# Antibody variants against a Trichoderma fungal N-terminal domain-containing protein

Target sequence: MNPLLLGSDIAALNSVVAAAISTTFKYASSVTHAKKEQKEFLDELCALKIPLDKLLSAISNTNVSSPDCSDVAKALGPQLCRCKKDAEKWQRMIERNIDSKKGKIIWPFRKPELEKMIQKLKEYQVVFNNALAIDMW

Starting antibody Fv, numbered sequentially along each chain: VH: QVQLQQSGDDLVKPGASVKLSCKASGYTFTNFNMDWIKQRPGQGLEWIGRISPKKGTIYYNEIFKGKATLTVDISSSTAYIQLSSLSSEDSAVYFCARVSLTGTYLDYWGQGTSVTVSS VL: DIQMTQSPASLSASVGETVTITCRTSGDIYNFLAWYQQKQGKSPQLLVYNANNLADGVPSRFSGSGSVTQYTLKISSLQPEDFGNYYCQHAIGEPWTFGGGTKVEIK

In silico complex, binder last:
């Protein structure tokens, strides 16, 4: 992973997570009683954005010529890519069901799948918070 | 160095249309979304919508659907808003504003274009 | 859509006073809240983002706080250049909405 691409990858993921938040929030705010797991999914998406915003700010203000930046890019890149693919898939599935309904929004994930998605988000949060803790920023 | 230079003020007749421009410089135009905001005299700010120059996707505030049309010209790094069927309620200052990379605030604003609809 | 209720609508204060502006939301916005200052005849300018982060170049007498549905902008030791209008804005999802604004005037 090229350190210069690290900032671009973080920005791309940040954008996808923002879209997923917006789409999920649109669903949660349009129903009279969102399920506990649906609200938790929104909570965890929002919590994920916090370290991503900080990482984007840090990389934008940092001279990335250091060898440590190259090592971070190699370690973090696969996680950014995986997280982006997950968030894109989830956002598209929710958005498609919003747009195709006659004023009714149908949640596309069953409870067991949603619980796994929530767990993945918590794991990504740990990865990105650990990346922020590295004393290279 | 980031600049959003908006077109000059317009005086227009009821029922006409107007197209306002916002020329961006000092950054890569396709990397940032652009929002449009309305402010009537002595009033607050109303969010009109957002356009993504890269994807071409547009989000309109429901109250501006049918009133506002957002477009971009990537080759000139310019965003546009077209306002149709103008009435006195459309008399306002219109701002373009760039969405931050985090997507949680508007980091640079144009100077605003005043549209006056006179009967 | 999130409703934004900003208070007070106006206030008068003397230079050196501390003022507080409040923004309440109709639902949890997860600290995705910005504050803008607009001086007369000018464009809005960012003061605070994500509820409590001061934008670059903004004097430290400005601070943001709050969470969930209630957020506060505090201006400590008000200066002559601080008179103008202040707006909160949520960024949790489209459409974005602004508070109704607070006009800060010299007493």
């Amino acid at each position: 992973m090229n350190p210069l691409l690290l900032g671009s990858d973080i920005a791309a993921l940040n954008s996808v997570v923002a879209a997923a938040i917006s789409t999920t929030f649109k669903y949660a705010s349009s129903v009279t009683h969102a399920k506990k797991e649906q609200k938790e999914f929104l909570d965890e998406l929002c919590a994920l954005k916090i370290p991503l915003d900080k990482l984007l700010s840090a990389i934008s203000n940092t001279n990335v010529s250091s060898p440590d930046c190259s090592d971070v890019a190699k370690a973090l890149g696969p996680q950014l890519c995986r997280c982006k693919k997950d968030a894109e898939k989830w956002q598209r599935m929710i958005e498609r069901n919003i747009d195709s309904k006659k004023g009714k929004i149908i949640w596309p994930f069953r409870k067991p799948e949603l619980e796994k998605m929530i767990q993945k988000l918590k794991e990504y949060q740990v990865v990105f918070n650990n990346a922020l803790a590295i004393d290279m920023w | 160095q980031v600049q959003l230079q908006q077109s000059g003020d317009d005086l227009v007749k009821p029922g006409a249309s107007v197209k306002l421009s916002c020329k961006a410089s000092g950054y890569t135009f396709t990397n940032f979304n652009m929002d449009w905001i309305k402010q009537r005299p002595g009033q607050g700010l109303e969010w009109i919508g957002r356009i993504s120059p890269k994807k071409g996707t547009i989000y309109y505030n429901e109250i501006f659907k049918g009133k506002a049309t957002l477009t971009v010209d990537i080759s000139s790094s310019t965003a546009y808003i077209q306002l149709s069927s103008l009435s006195s309620e459309d008399s306002a200052v219109y701002f373009c504003a760039r969405v931050s990379l985090t997507g949680t605030y508007l980091d640079y604003w144009g100077q605003g274009t005043s549209v006056t609809v006179s009967s | 859509d999130i409703q934004m209720t900003q208070s007070p609508a106006s206030l008068s204060a003397s230079v050196g006073e501390t003022v507080t502006i409040t923004c309440r939301t109709s639902g949890d916005i997860y600290n995705f809240l910005a504050w803008y200052q607009q001086k007369q005849g000018k464009s809005p300018q960012l003061l605070v983002y994500n509820a409590n982060n001061l934008a670059d170049g903004v004097p430290s007498r400005f601070s943001g706080s709050g969470s969930v549905t209630q957020y506060t902008l505090k201006i400590s030791s008000l200066q002559p250049e601080d008179f103008g209008n202040y707006y909160c804005q949520h960024a949790i999802g489209e459409p974005w909405t602004f508070g109704g604004g607070t006009k800060v005037e010299i007493k």

All structures and binding outcomes here are computed predictions, and none comes from a laboratory measurement.

## The light chain against the target helices

Light I92, in CDR-L3, rests against target I21 and F25. Would the antibody bind better or worse after light I92V?

Prediction: Much worse, with no reliable placement on the target. Valine is one carbon smaller and probably leaves this hydrophobic patch underfilled. The starting design remains the parent sequence, which is replaced only when a variant improves on it.

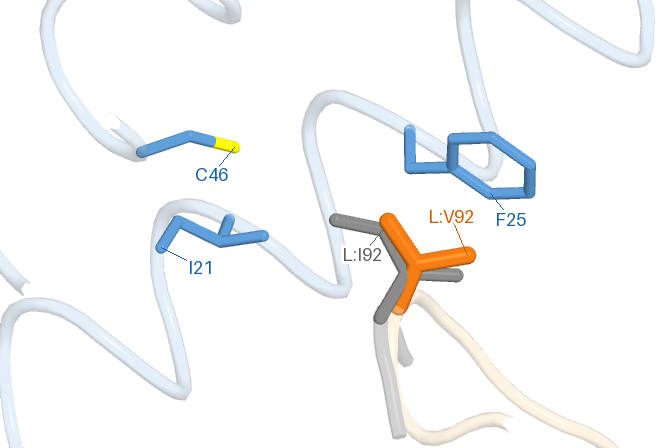
Light I92V beside target I21, F25 and C46, with the old side chain gray, the new one orange and target residues blue. Dashes in these pictures mark polar contacts in a single prediction; the text goes by what most predictions agree on, which may be fewer bonds.

Neighboring light G93 only grazes target S22. True or false: the light G93Y variant and the parent sequence bind about equally?

Prediction: False; the variant binds far worse, and its position is uncertain. A bulky, rigid ring may not fit so close to the helix.

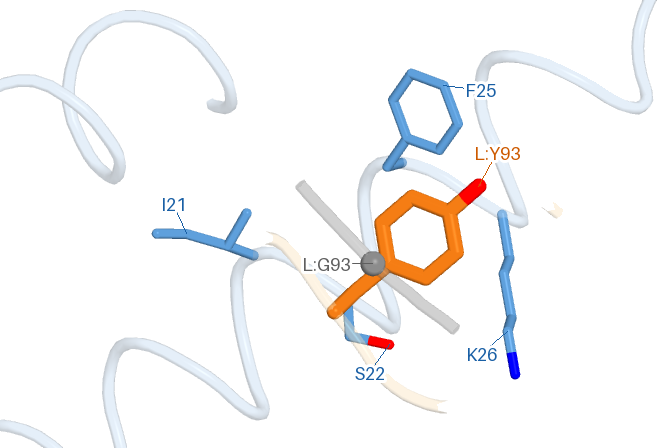
Light G93Y with target I21, S22, F25 and K26.

What's the likely effect of light G93R, which puts a long, positive side chain at the same spot by target S22?

Prediction: Likely a large loss in binding. No dependable complex emerges, but arginine could be crowded here or repelled by nearby target K26.

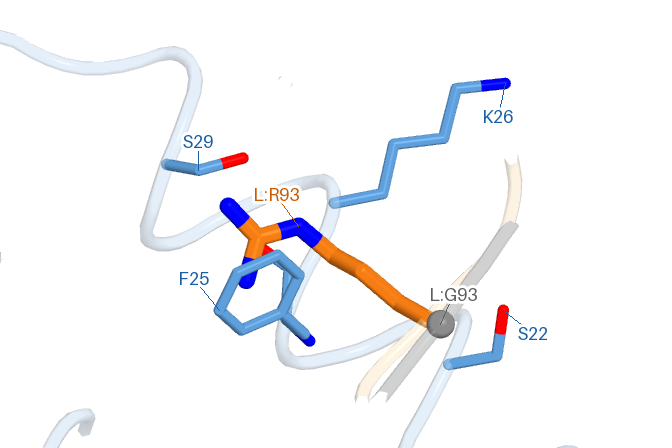
Light G93R laid onto the parent's pose, near target S22, F25, K26 and S29.

Light F32, in CDR-L1, lies against target I21, C46 and K49. Is the light F32A variant an improvement on the parent sequence?

Prediction: No, a big step backward, with no clear binding arrangement. Alanine's methyl group presumably cannot span the surface that the ring covers.

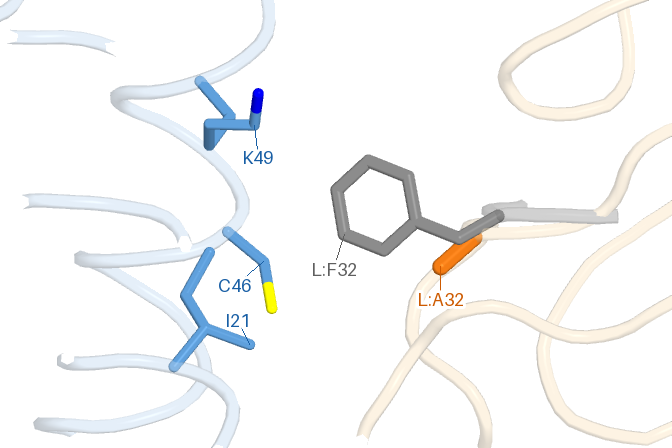
Light F32A with target I21, C46 and K49.

Light Y30, also in CDR-L1, touches target L42, D43 and C46 and hydrogen bonds to that aspartate. Would binding be better or worse after light Y30N?

Prediction: Worse, apparently, and the new contacts are uncertain. Asparagine can donate a hydrogen bond, but may be too short to reach target D43 while covering its neighbors.

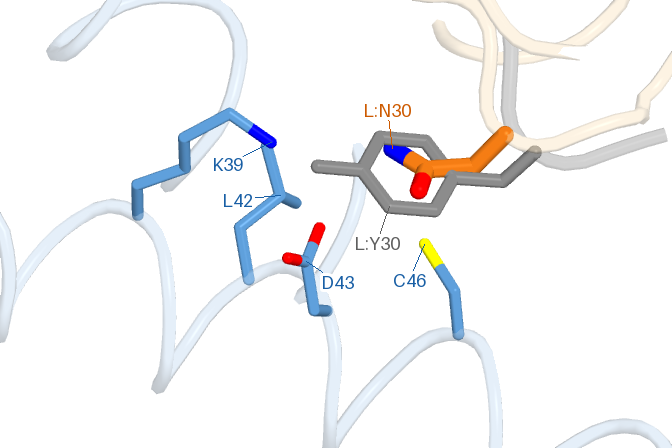
Light Y30N with target K39, L42, D43 and C46.

Light I92L swaps the isoleucine on target I21 and F25 for its isomer. Is it true that this variant and the parent sequence bind about equally?

Prediction: No; the variant binds much worse and cannot be placed with confidence. Size and hydrophobicity are preserved, which suggests that the position of the branch matters.

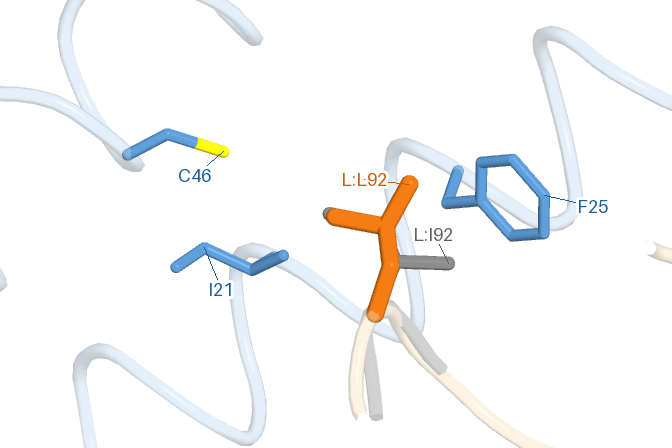
Light I92L with target I21, F25 and C46.

Light F32L replaces the ring against target I21, C46 and K49 with an aliphatic side chain. What's the likely effect?

Prediction: Likely a steep loss in binding, with no trustworthy structure to inspect. Hydrophobicity alone seems insufficient without phenylalanine's broad, flat face.

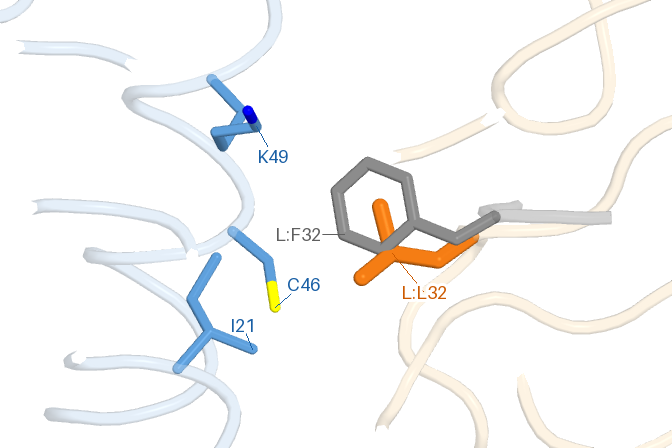
Light F32L with target I21, C46 and K49.

Light Y30L puts a nonpolar residue where tyrosine meets target L42 and C46 and bonds to target D43. Does it improve on the parent sequence?

Prediction: No, it falls far behind, and its placement is unresolved. Leucine offers the aspartate no hydrogen bond and may instead shield its charge from water.

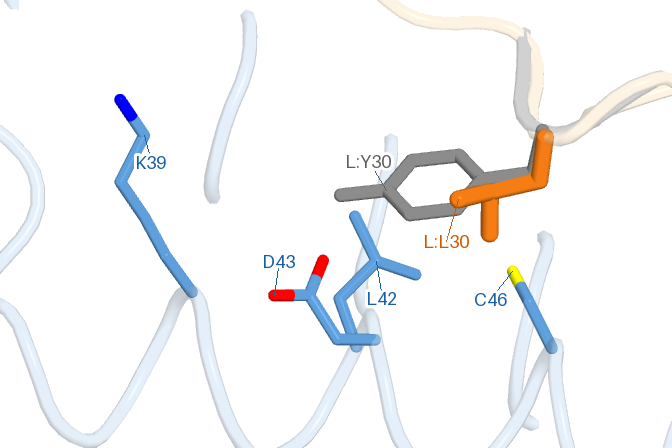
Light Y30L laid onto the parent's pose, near target K39, L42, D43 and C46.

Would the antibody bind better or worse after light Y30K, which trades the same tyrosine on target L42, D43 and C46 for a flexible, charged residue?

Prediction: Neither, it should be similar. Lysine still lies along target L42 and C46 and forms a salt bridge with target D43. Its carbon chain and amino group appear to stand in for the ring and hydroxyl. The parent sequence keeps tyrosine.

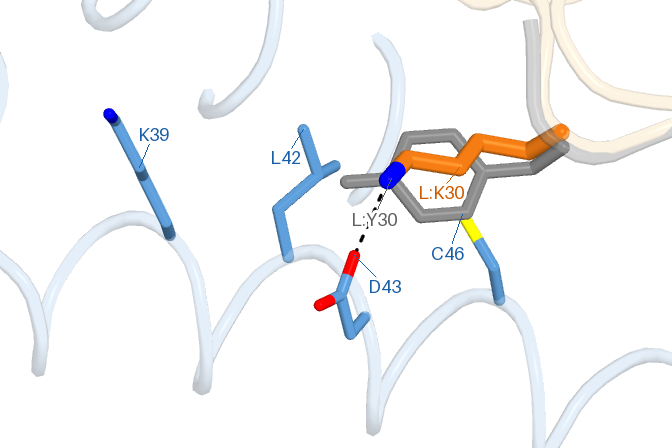
Light Y30K with target K39, L42, D43 and C46.

## The CDR-H3 contact

Heavy L101 sits against target L56. True or false: the heavy L101F variant binds about as well as the parent sequence?

Prediction: False; it binds far worse, with no convincing fit to the target. Phenylalanine is also hydrophobic, but its larger ring may disrupt a snug meeting of two leucines.

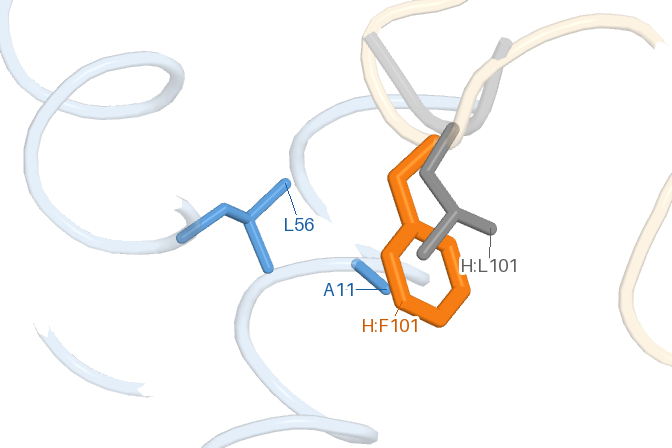
Heavy L101F with target A11 and L56.

## Along CDR-L3

Light E94 hydrogen bonds to target S22. What's the likely effect of light E94P?

Prediction: Likely a loss in binding. The new contacts are unclear, but proline lacks the carboxylate for that bond and restricts the backbone, and either could contribute.

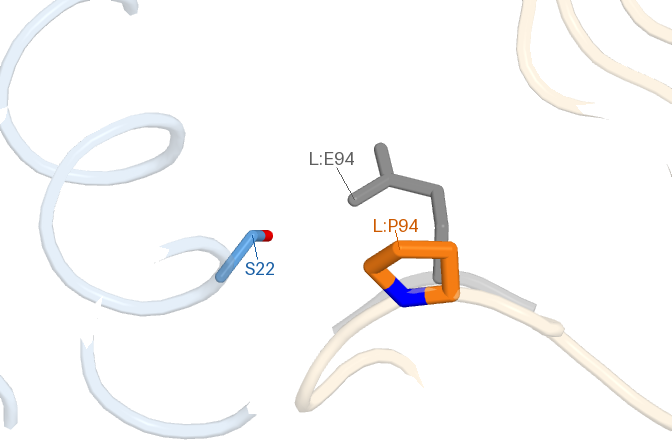
Light E94P with target S22.

Light I92N places an amide where isoleucine contacts target I21 and F25. Is this variant an improvement on the parent sequence?

Prediction: No, a major setback, again without a reliable bound structure. A polar group probably gives up favorable interactions with water and gets little back from these hydrophobic residues.

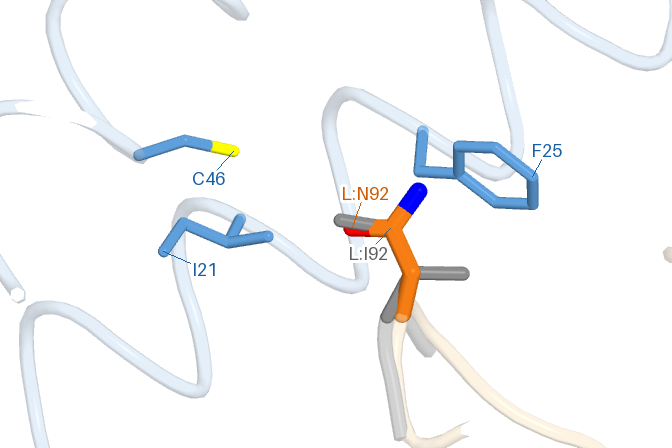
Light I92N laid onto the parent's pose, near target I21, F25 and C46.

Light G93T adds a small, hydroxyl-bearing side chain where glycine just brushes target S22. Would binding be better or worse?

Prediction: Much better. Threonine hydrogen bonds to both the backbone and side chain of target S22, and nestles against target S22, F25 and K26. It seems compact enough to fill a space that tyrosine and arginine cannot use, while satisfying polar groups there. This variant becomes the parent sequence.

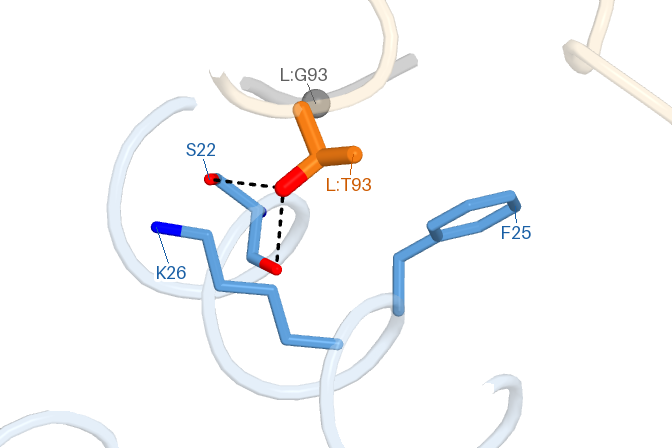
Light G93T with target S22, F25 and K26.

## CDR-H1 and CDR-L1

Heavy N33, in CDR-H1, makes no consistent contact with the target. True or false: the heavy N33D variant and the new parent sequence bind about equally?

Prediction: False; the variant binds better. Aspartate has no persistent target contact either, so contacts do not explain the gain. An effect on loop shape or longer-range electrostatics is possible. The parent sequence now carries both heavy N33D and light G93T.

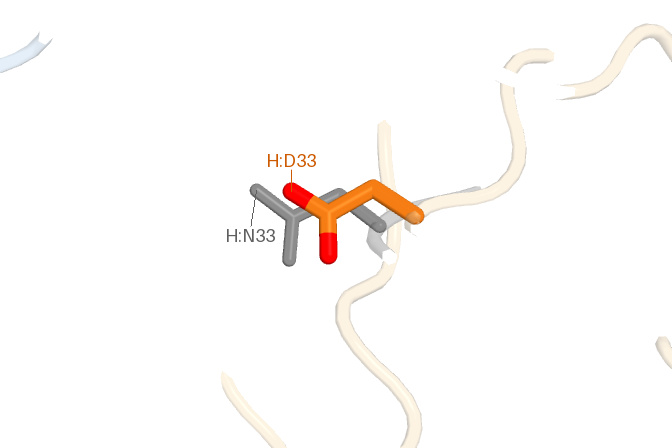
Heavy N33D, with no target residue close enough to be drawn.

In this parent sequence, light Y30 touches target F25, L42, D43 and C46 and still hydrogen bonds to the aspartate. What's the likely effect of light Y30R?

Prediction: Likely no real change. Arginine contacts target L42 and C46 and forms a salt bridge with target D43, but does not touch target F25. Meanwhile, light I92 regains a contact with target I21 that the parent sequence has lost. As with lysine, length and a hydrogen-bonding tip seem enough to match tyrosine. The change is not kept.

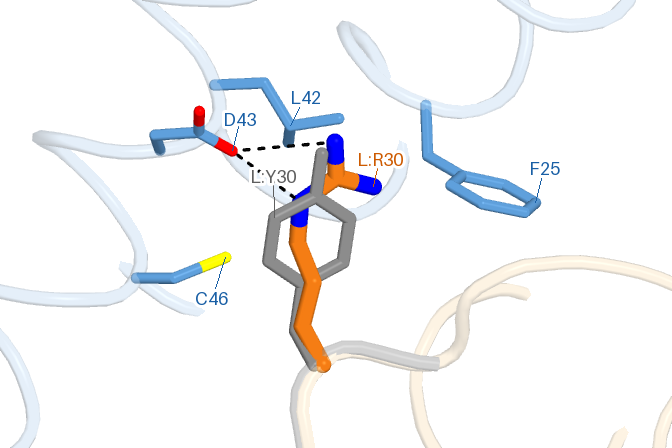
Light Y30R with target F25, L42, D43 and C46.

Light F32 still rests on target I21, C46 and K49. With light G93T and heavy N33D in place, is light F32L an improvement on the parent sequence?

Prediction: No, a large step backward. Leucine retains only the contact with target C46. Light I92 picks up target I21, but this apparently cannot make up for the ring's lost coverage, and phenylalanine stays.

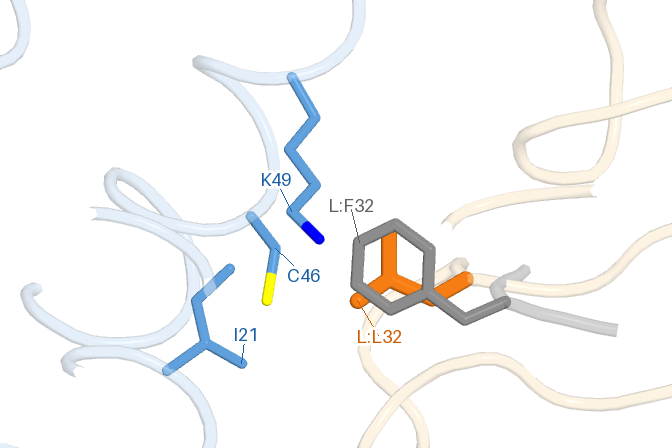
Light F32L beside target I21, C46 and K49.

## The whole interface

The best design combines light G93T and heavy N33D: VH: QVQLQQSGDDLVKPGASVKLSCKASGYTFTNFDMDWIKQRPGQGLEWIGRISPKKGTIYYNEIFKGKATLTVDISSSTAYIQLSSLSSEDSAVYFCARVSLTGTYLDYWGQGTSVTVSS VL: DIQMTQSPASLSASVGETVTITCRTSGDIYNFLAWYQQKQGKSPQLLVYNANNLADGVPSRFSGSGSVTQYTLKISSLQPEDFGNYYCQHAITEPWTFGGGTKVEIK

It is predicted to bind far better than the starting design, with moderate confidence in the modelled interface. Target K26 now also forms a hydrogen bond with heavy Y59 and a salt bridge with light E94, though no variant tests what these new contacts contribute.

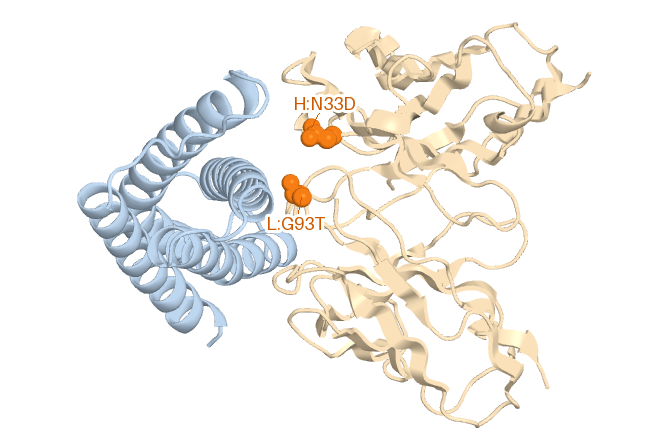
The final complex, with the target pale blue, the antibody pale orange and the side chains changed by light G93T and heavy N33D as orange spheres.

What does this target want from a binder?

The predictions favor closely fitted hydrophobic side chains: an aromatic ring at light 32 across target I21, C46 and K49, isoleucine at light 92 against target F25, and leucine at heavy 101 against target A11 and L56. Framework residue light I2 also covers target F25.

Around these, they favor well-placed polar groups. Compact threonine at light 93 and glutamate at light 94 engage target S22 and K26. Light 30 accepts tyrosine, lysine or arginine, each long enough to cover target L42 and C46 while bonding to target D43. Aspartate is preferred to asparagine at heavy 33, for reasons that remain unclear. Hydrogen bonds from the heavy T102 backbone to target K49 and from light N50 to target D53 persist, but are untested.

The predictions argue against smaller, non-aromatic residues at light 32, shorter ones at light 30, bulky ones at light 93 or heavy 101, and proline at light 94. At light 92 they disfavor polar asparagine and even valine and leucine, so shape appears to matter as much as hydrophobicity.